# Side-chain changes in a minibinder against a STAS domain protein

The target is a STAS domain-containing protein from an unclassified member of the Spirochaetota. Its site is largely helical and mixes hydrophobic, small polar and charged side chains.

Target sequence: MDKYRYISAVEIKRKGDVVIISLPKYFYIGNIAEIEGAWDKIINNEASVIGFDCDKLEFIDSSAIGTLVKFFNSSVKNNVGMYVFGLRSELQKIFDTTKINRVMSVISKEEFEERFLQ

Starting 70-residue minibinder: MSKFISEELSKEILKELKKQFEKELEFAGEQGLDKKDYRKFLRKARKVESFDEFFELHSELAKVIEKRAQ

Folding the sequences together gives this model.
């Protein structure tokens, strides 16, 4: 099997207490454990804000959406602001229909940068 | 300031995720998932009442799809 069909692993950037998790091309049942691992390392450690950068994200399945709900509950428990940004219009539709955008803040990349990365 | 998701909103989200799962299952059927497995997972999805049950169902489906791809 061609491993290059998995284009990238989860990428993590930190600026002070703001952490950005760059989601890969696919976020789905096949890589949820990896993304949960990244979350677990960050959520208890000095983060006041965690942003999911969805610029590379092209596909998300219902299990991954459910996992974002789990992360949101964790963020509230740990008093961490959770944001999703850079979401393409096709995926915004999925967030709308599943109502997950009523739970977590979905904002533009520009807004995230202005609020948290100045 | 963040709040816990209300129980009512959680149930609404789960309901919509189950609908999305059904669409994903329909696509899997178009890609070769056996009719018996399709009907089994559809029946199971309708009985899901929690996010934990939802994750278990999705994981089970993934194993069936992976086994067939091997």

All structures and binding outcomes here are predicted rather than measured. Each design changes binder residues in the baseline, meaning the best design so far, and is compared with it.

## Q to M at position 20

Binder Q20, in helix 1, rests against target S62. Checked computationally, the change looks like an upgrade and enters the baseline. M20 keeps that contact and adds target D61, I65 and I94, probably because a flexible, nonpolar side chain suits the two isoleucines better than an amide does.

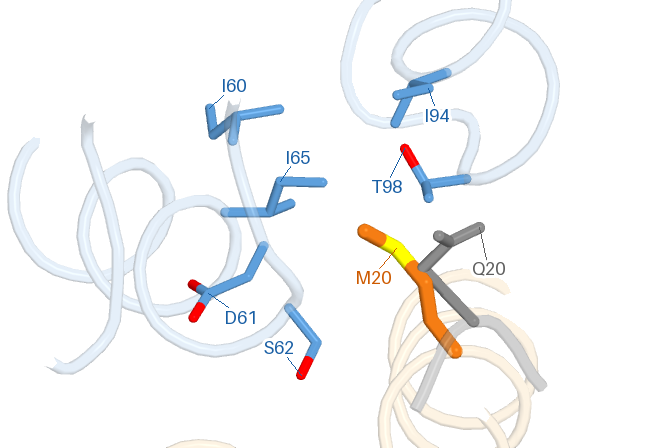
Q to M at position 20, with the old side chain gray, the new one orange, and target residues including S62, I65 and I94 blue. Dashes in these pictures mark polar contacts in a single prediction; the discussion ignores those that don't recur across predictions.

## F to I at position 51 and F to L at position 55

In helix 3, binder F51 contacts target V69, while F55 only grazes target T67 and K70. This form is predicted to perform better than the baseline, and both changes are kept. I51 meets target G66 and V69, and L55 settles against target G66, T67 and K70. Smaller aliphatic side chains may fit this helix more closely, though neither change is tested alone.

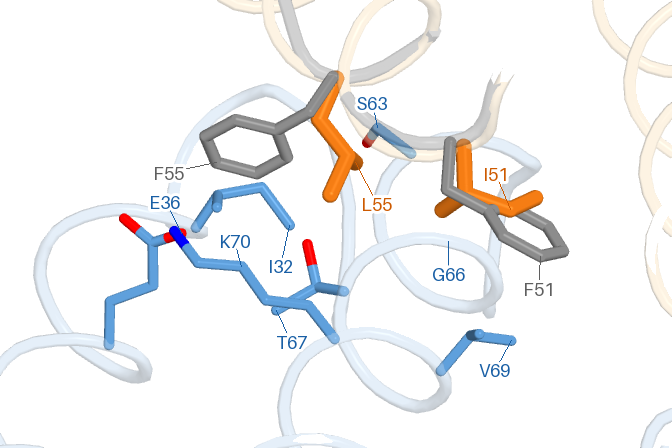
F to I at position 51 and F to L at position 55, with target G66, T67, V69 and K70.

## E to I at position 16, F to Y at position 21 and L to F at position 55

In helix 1, binder E16 touches target T98 and F21 skims target S62; L55 covers target G66, T67 and K70. With these changes, the binder is expected to bind far worse, so the baseline stands. F55 trades target G66 and T67 for E36, I16 adds target K99, and Y21 stays marginal. The ring at position 55 may fit poorly.

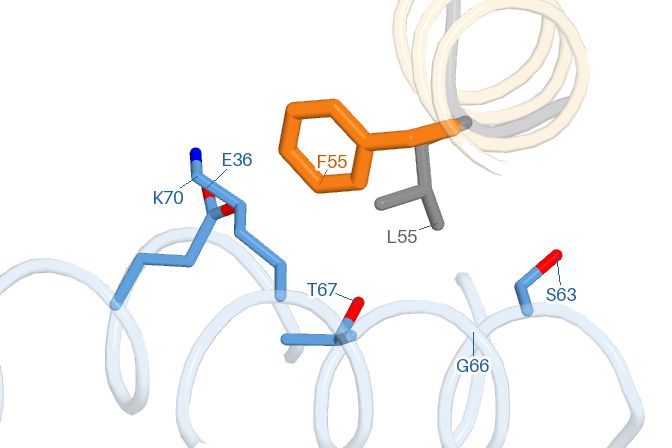
L to F at position 55, with target E36, G66, T67 and K70.

## I to W at position 5, L to N at position 17 and I to F at position 65

Binder loop residue I5 contacts target F72 and V103, and L17 in helix 1 meets target S62 and I65. The binder's own I65, in helix 3, brushes target I29. The changes strongly disfavor predicted binding and are dropped. W5 and F65 find no lasting contact. N17 hydrogen-bonds to the target S62 backbone, which probably cannot repay the lost hydrophobic packing.

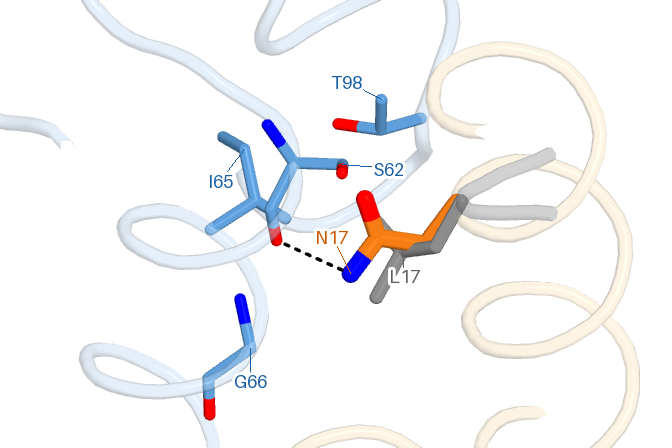
L to N at position 17, with target S62 and I65.

## L to A at position 55

Binder L55 lies across target G66, T67 and K70. After this change, the complex is predicted to form less readily, so leucine stays. A55 scarcely reaches target K70, and binder I51 loses target G66. A methyl group seems too short for this space.

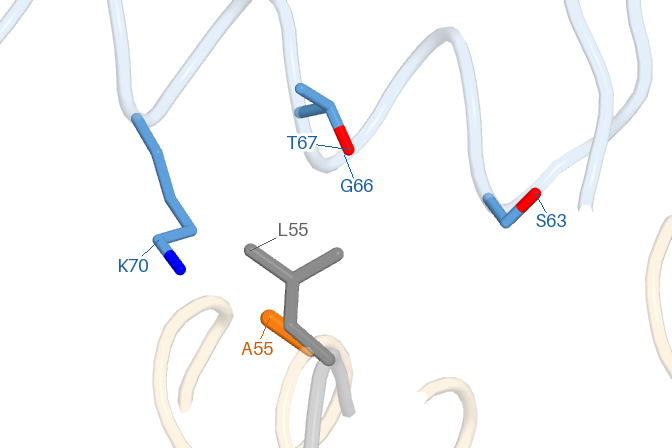
L to A at position 55, with target G66, T67 and K70.

## L to W at position 9, I to Q at position 13 and E to N at position 16

Along helix 1, binder L9 contacts target R102 and V103, I13 target K99, and E16 target T98. The modelled binder falls far short of the baseline and is discarded. W9 retains only target R102, Q13 moves to target V103, and N16 keeps target T98. Disruption of an aliphatic helix face is a plausible cause.

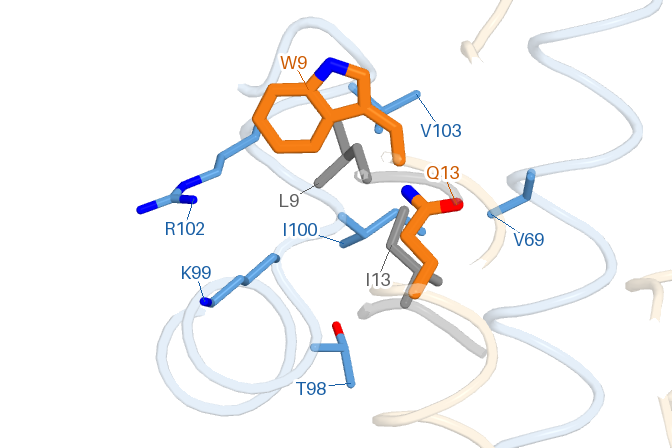
L to W at position 9 and I to Q at position 13, with target K99, R102 and V103.

## L to N at position 9, E to D at position 12 and I to F at position 13

Binder L9 sits against target R102 and V103, while E12 in the same helix forms a salt bridge with target K99, which I13 also touches. In silico, this looks like a downgrade and is not kept. F13 gains broad contact, including target I65, V69 and I100, but N9 disengages and the shorter D12 loses the salt bridge. The losses apparently outweigh the gain.

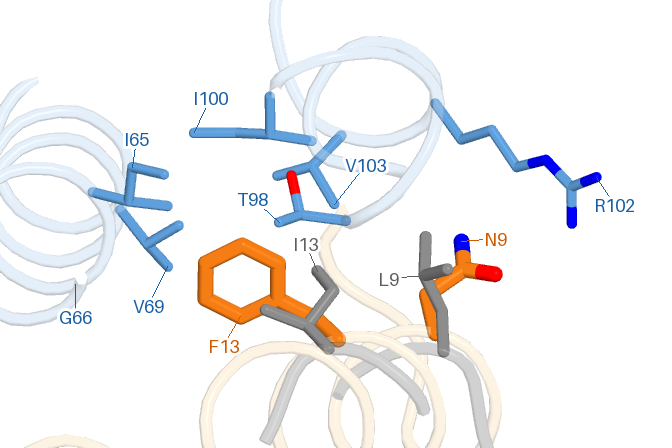
L to N at position 9 and I to F at position 13, with target I65, V69, I100 and V103.

## M to S at position 1, F to G at position 21 and G to Y at position 29

Binder M1, at the chain's start, and G29, in helix 1, have no persistent target contact; F21 grazes target S62. This form performs better than the baseline in prediction, and all three changes are carried forward. The new residues are equally peripheral, although binder H58 switches its hydrogen bond from target S62 to S63. The contacts do not explain the gain.

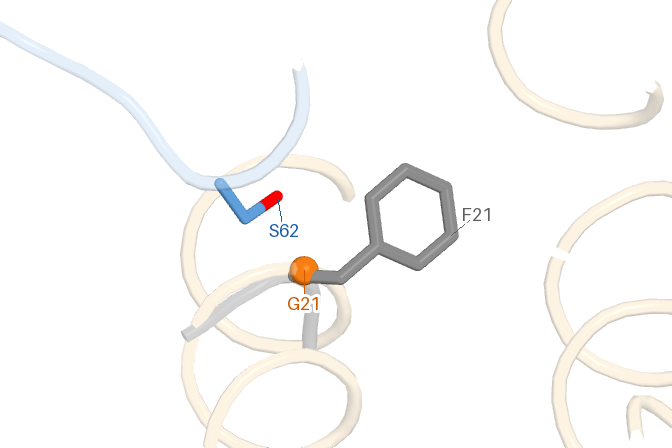
F to G at position 21, with target S62.

## L to M at position 17 and E to Q at position 24

Binder L17 contacts target S62 and I65. E24, also in helix 1, hydrogen-bonds to target S62 beside the like-charged target D61. The changed binder is expected to bind worse and is set aside. Q24 keeps the hydrogen bonds without the repulsion, while M17 exchanges target S62 for G66. Altered packing may be responsible, but the effects are not separated.

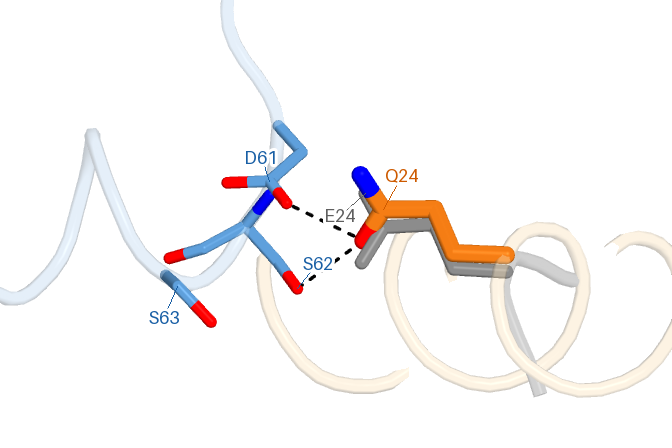
E to Q at position 24, with target D61, S62 and S63.

## H to R at position 58 and A to G at position 62

In helix 3, binder H58 hydrogen-bonds to target S63, and A62 touches target I29. The pair has a roughly neutral influence on predicted binding and is not adopted. R58 forms a salt bridge with target D61 and hydrogen bonds with target S62 and S63, while G62 nearly loses target I29. The cost of stripping water from charged groups may offset the new bonds.

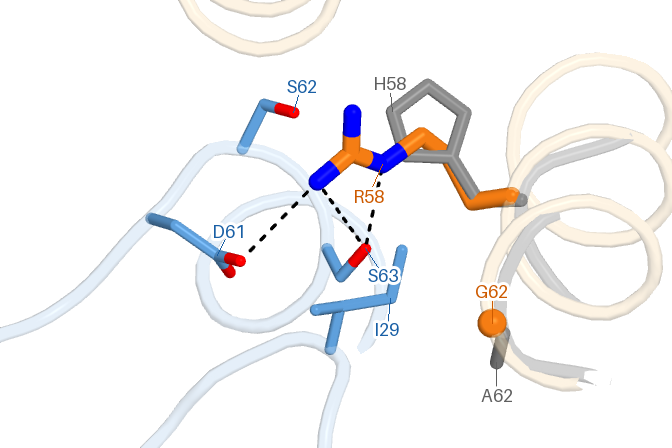
H to R at position 58 and A to G at position 62, with target I29, D61, S62 and S63.

## F to L at position 4, L to F at position 55 and H to L at position 58

Binder loop residue F4 leans on target V76 and K77, L55 covers target G66, T67 and K70, and H58 bonds to target S63. The computed complex forms far less readily, leaving the baseline unchanged. L4 loses target K77, L58 cannot make the hydrogen bond, and F55 again leaves target G66 and reaches target E36. This recurrence casts suspicion on the ring without isolating it.

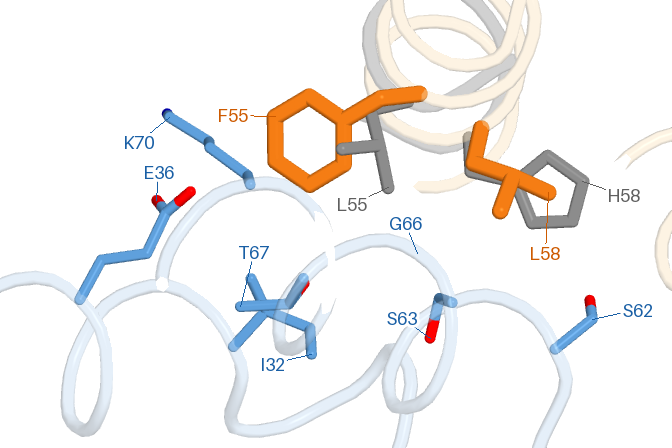
L to F at position 55 and H to L at position 58, with target E36, S63, G66 and K70.

## K to E at position 3

Binder K3, in the opening loop, only brushes target V76. Checked computationally, the change looks like a wash, and lysine stays. E3 makes no stable contact, suggesting that charge matters little here.

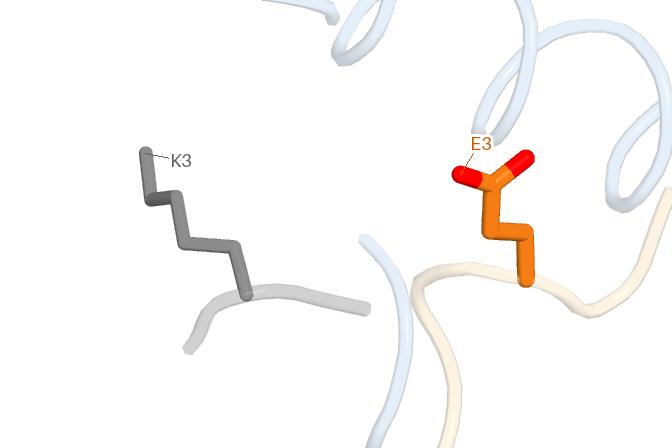
K to E at position 3, with the old binder laid onto the new pose and no target residue near enough to draw.

## S to N at position 2 and R to K at position 46

Neither binder S2, in the opening loop, nor R46, in helix 2, consistently touches the target. This form is predicted to perform on a par with the baseline, which stands. Both replacements also lie off the interface, the likely reason.

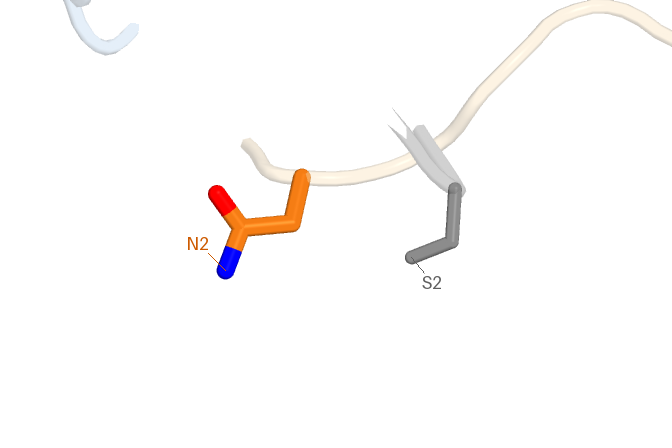
S to N at position 2, with the old binder laid onto the new pose and no target residue near enough to draw.

## K to E at position 3, L to M at position 9 and A to G at position 62

Binder K3 skims target V76, L9 contacts target K99, R102 and V103, and A62 meets target I29. The changed binder is expected to bind about the same and is not retained. E3 and G62 make only glancing contact, and target K99 gains a salt bridge with binder E16. M9 holds target R102 and V103, so methionine seems an adequate substitute.

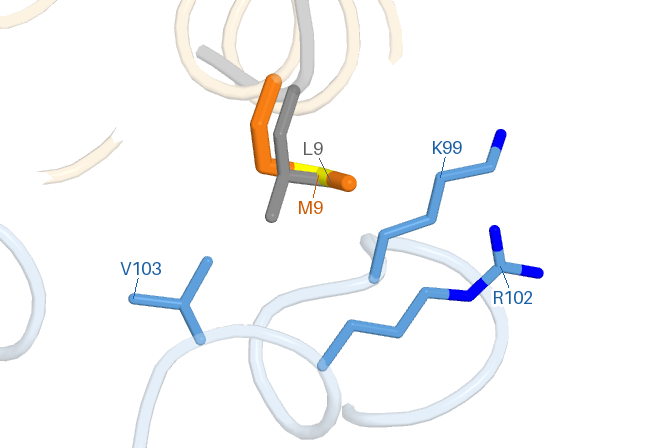
L to M at position 9, with target K99, R102 and V103.

## L to S at position 17

Binder L17 rests on target S62 and I65. The change disfavors modelled binding, so leucine remains. S17 hardly reaches either residue, and binder M20 also loses target I65. This patch probably needs a larger, nonpolar side chain.

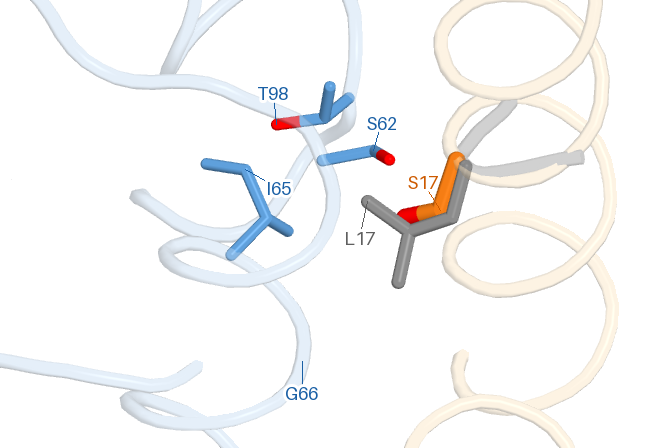
L to S at position 17, with target S62 and I65.

## I to Q at position 13, M to Q at position 20 and I to F at position 65

Binder I13 contacts target K99 and I100, M20 spans target D61, S62, I65 and I94, and binder I65 grazes target I29. The complex is predicted to form much less readily, and the changes are rejected. F65 engages target I29, but Q13 and Q20 largely let go and the pose shifts. Amides probably cannot replace these hydrophobic anchors.

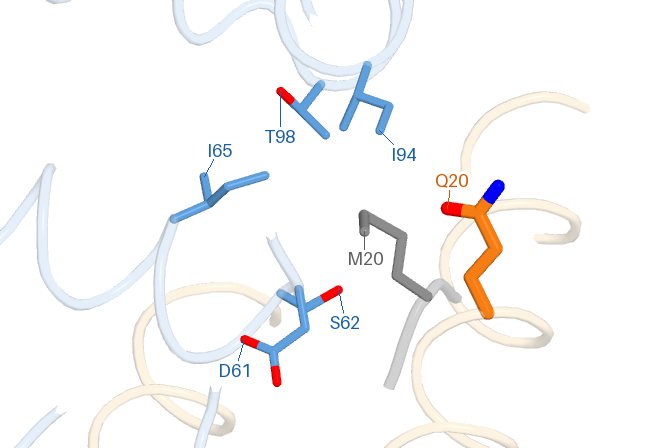
M to Q at position 20, with target D61, S62, I65 and I94.

## S to N at position 2 and H to R at position 58

Binder S2 has no regular target partner, and H58 hydrogen-bonds to target S63. The modelled binder roughly matches the baseline and does not replace it. N2 hydrogen-bonds to target N79, and R58 adds the salt bridge to target D61. As in the other R58 design, binder M20 loses target I65, which may cancel the polar gains.

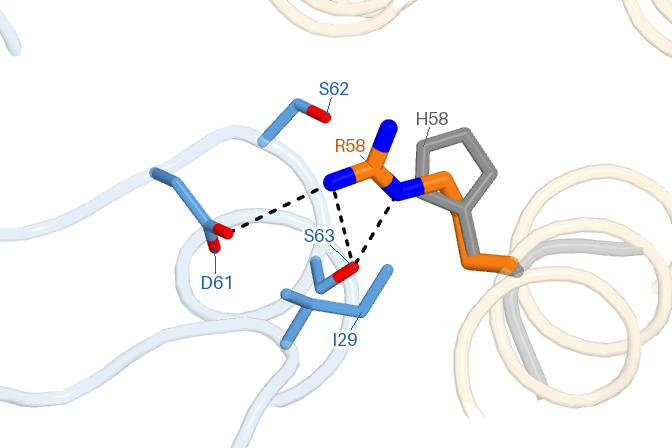
H to R at position 58, with target D61, S62 and S63.

## The resulting design and what the target favors

The best design is predicted to bind far better than the start, with a confidently modelled interface. Its retained changes give the binder S1, M20, G21, Y29, I51 and L55.

Final sequence: SSKFISEELSKEILKELKKMGEKELEFAYEQGLDKKDYRKFLRKARKVESIDEFLELHSELAKVIEKRAQ

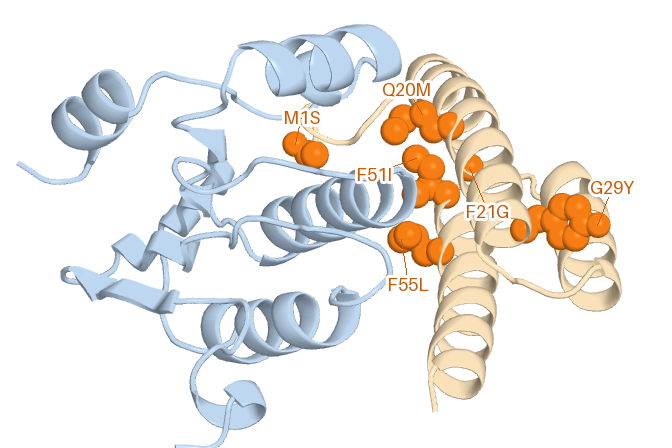
The whole final complex, with the target pale blue, the binder pale orange, and side chains that differ from the start as orange spheres.

The predictions favor medium-sized, nonaromatic hydrophobic side chains along binder helices 1 and 3. Single changes give the clearest support: methionine at position 20 against target I65 and I94, leucine at 17 against target S62 and I65, and leucine at 55 over target G66, T67 and K70. Combined changes suggest keeping binder F4, I5, I13 and I51, with leucine or methionine at position 9.

Around this core, the favored binder pairs E12 with target K99 and places hydrogen-bonding side chains at positions 24 and 58, facing target S62 and S63. An added salt bridge to target D61 brings no evident gain. The predictions argue against small side chains at binder positions 17 and 55 and against glutamine at 20. Less certainly, they also disfavor an aromatic ring at 55 and polar or aromatic replacements at 9 and 13.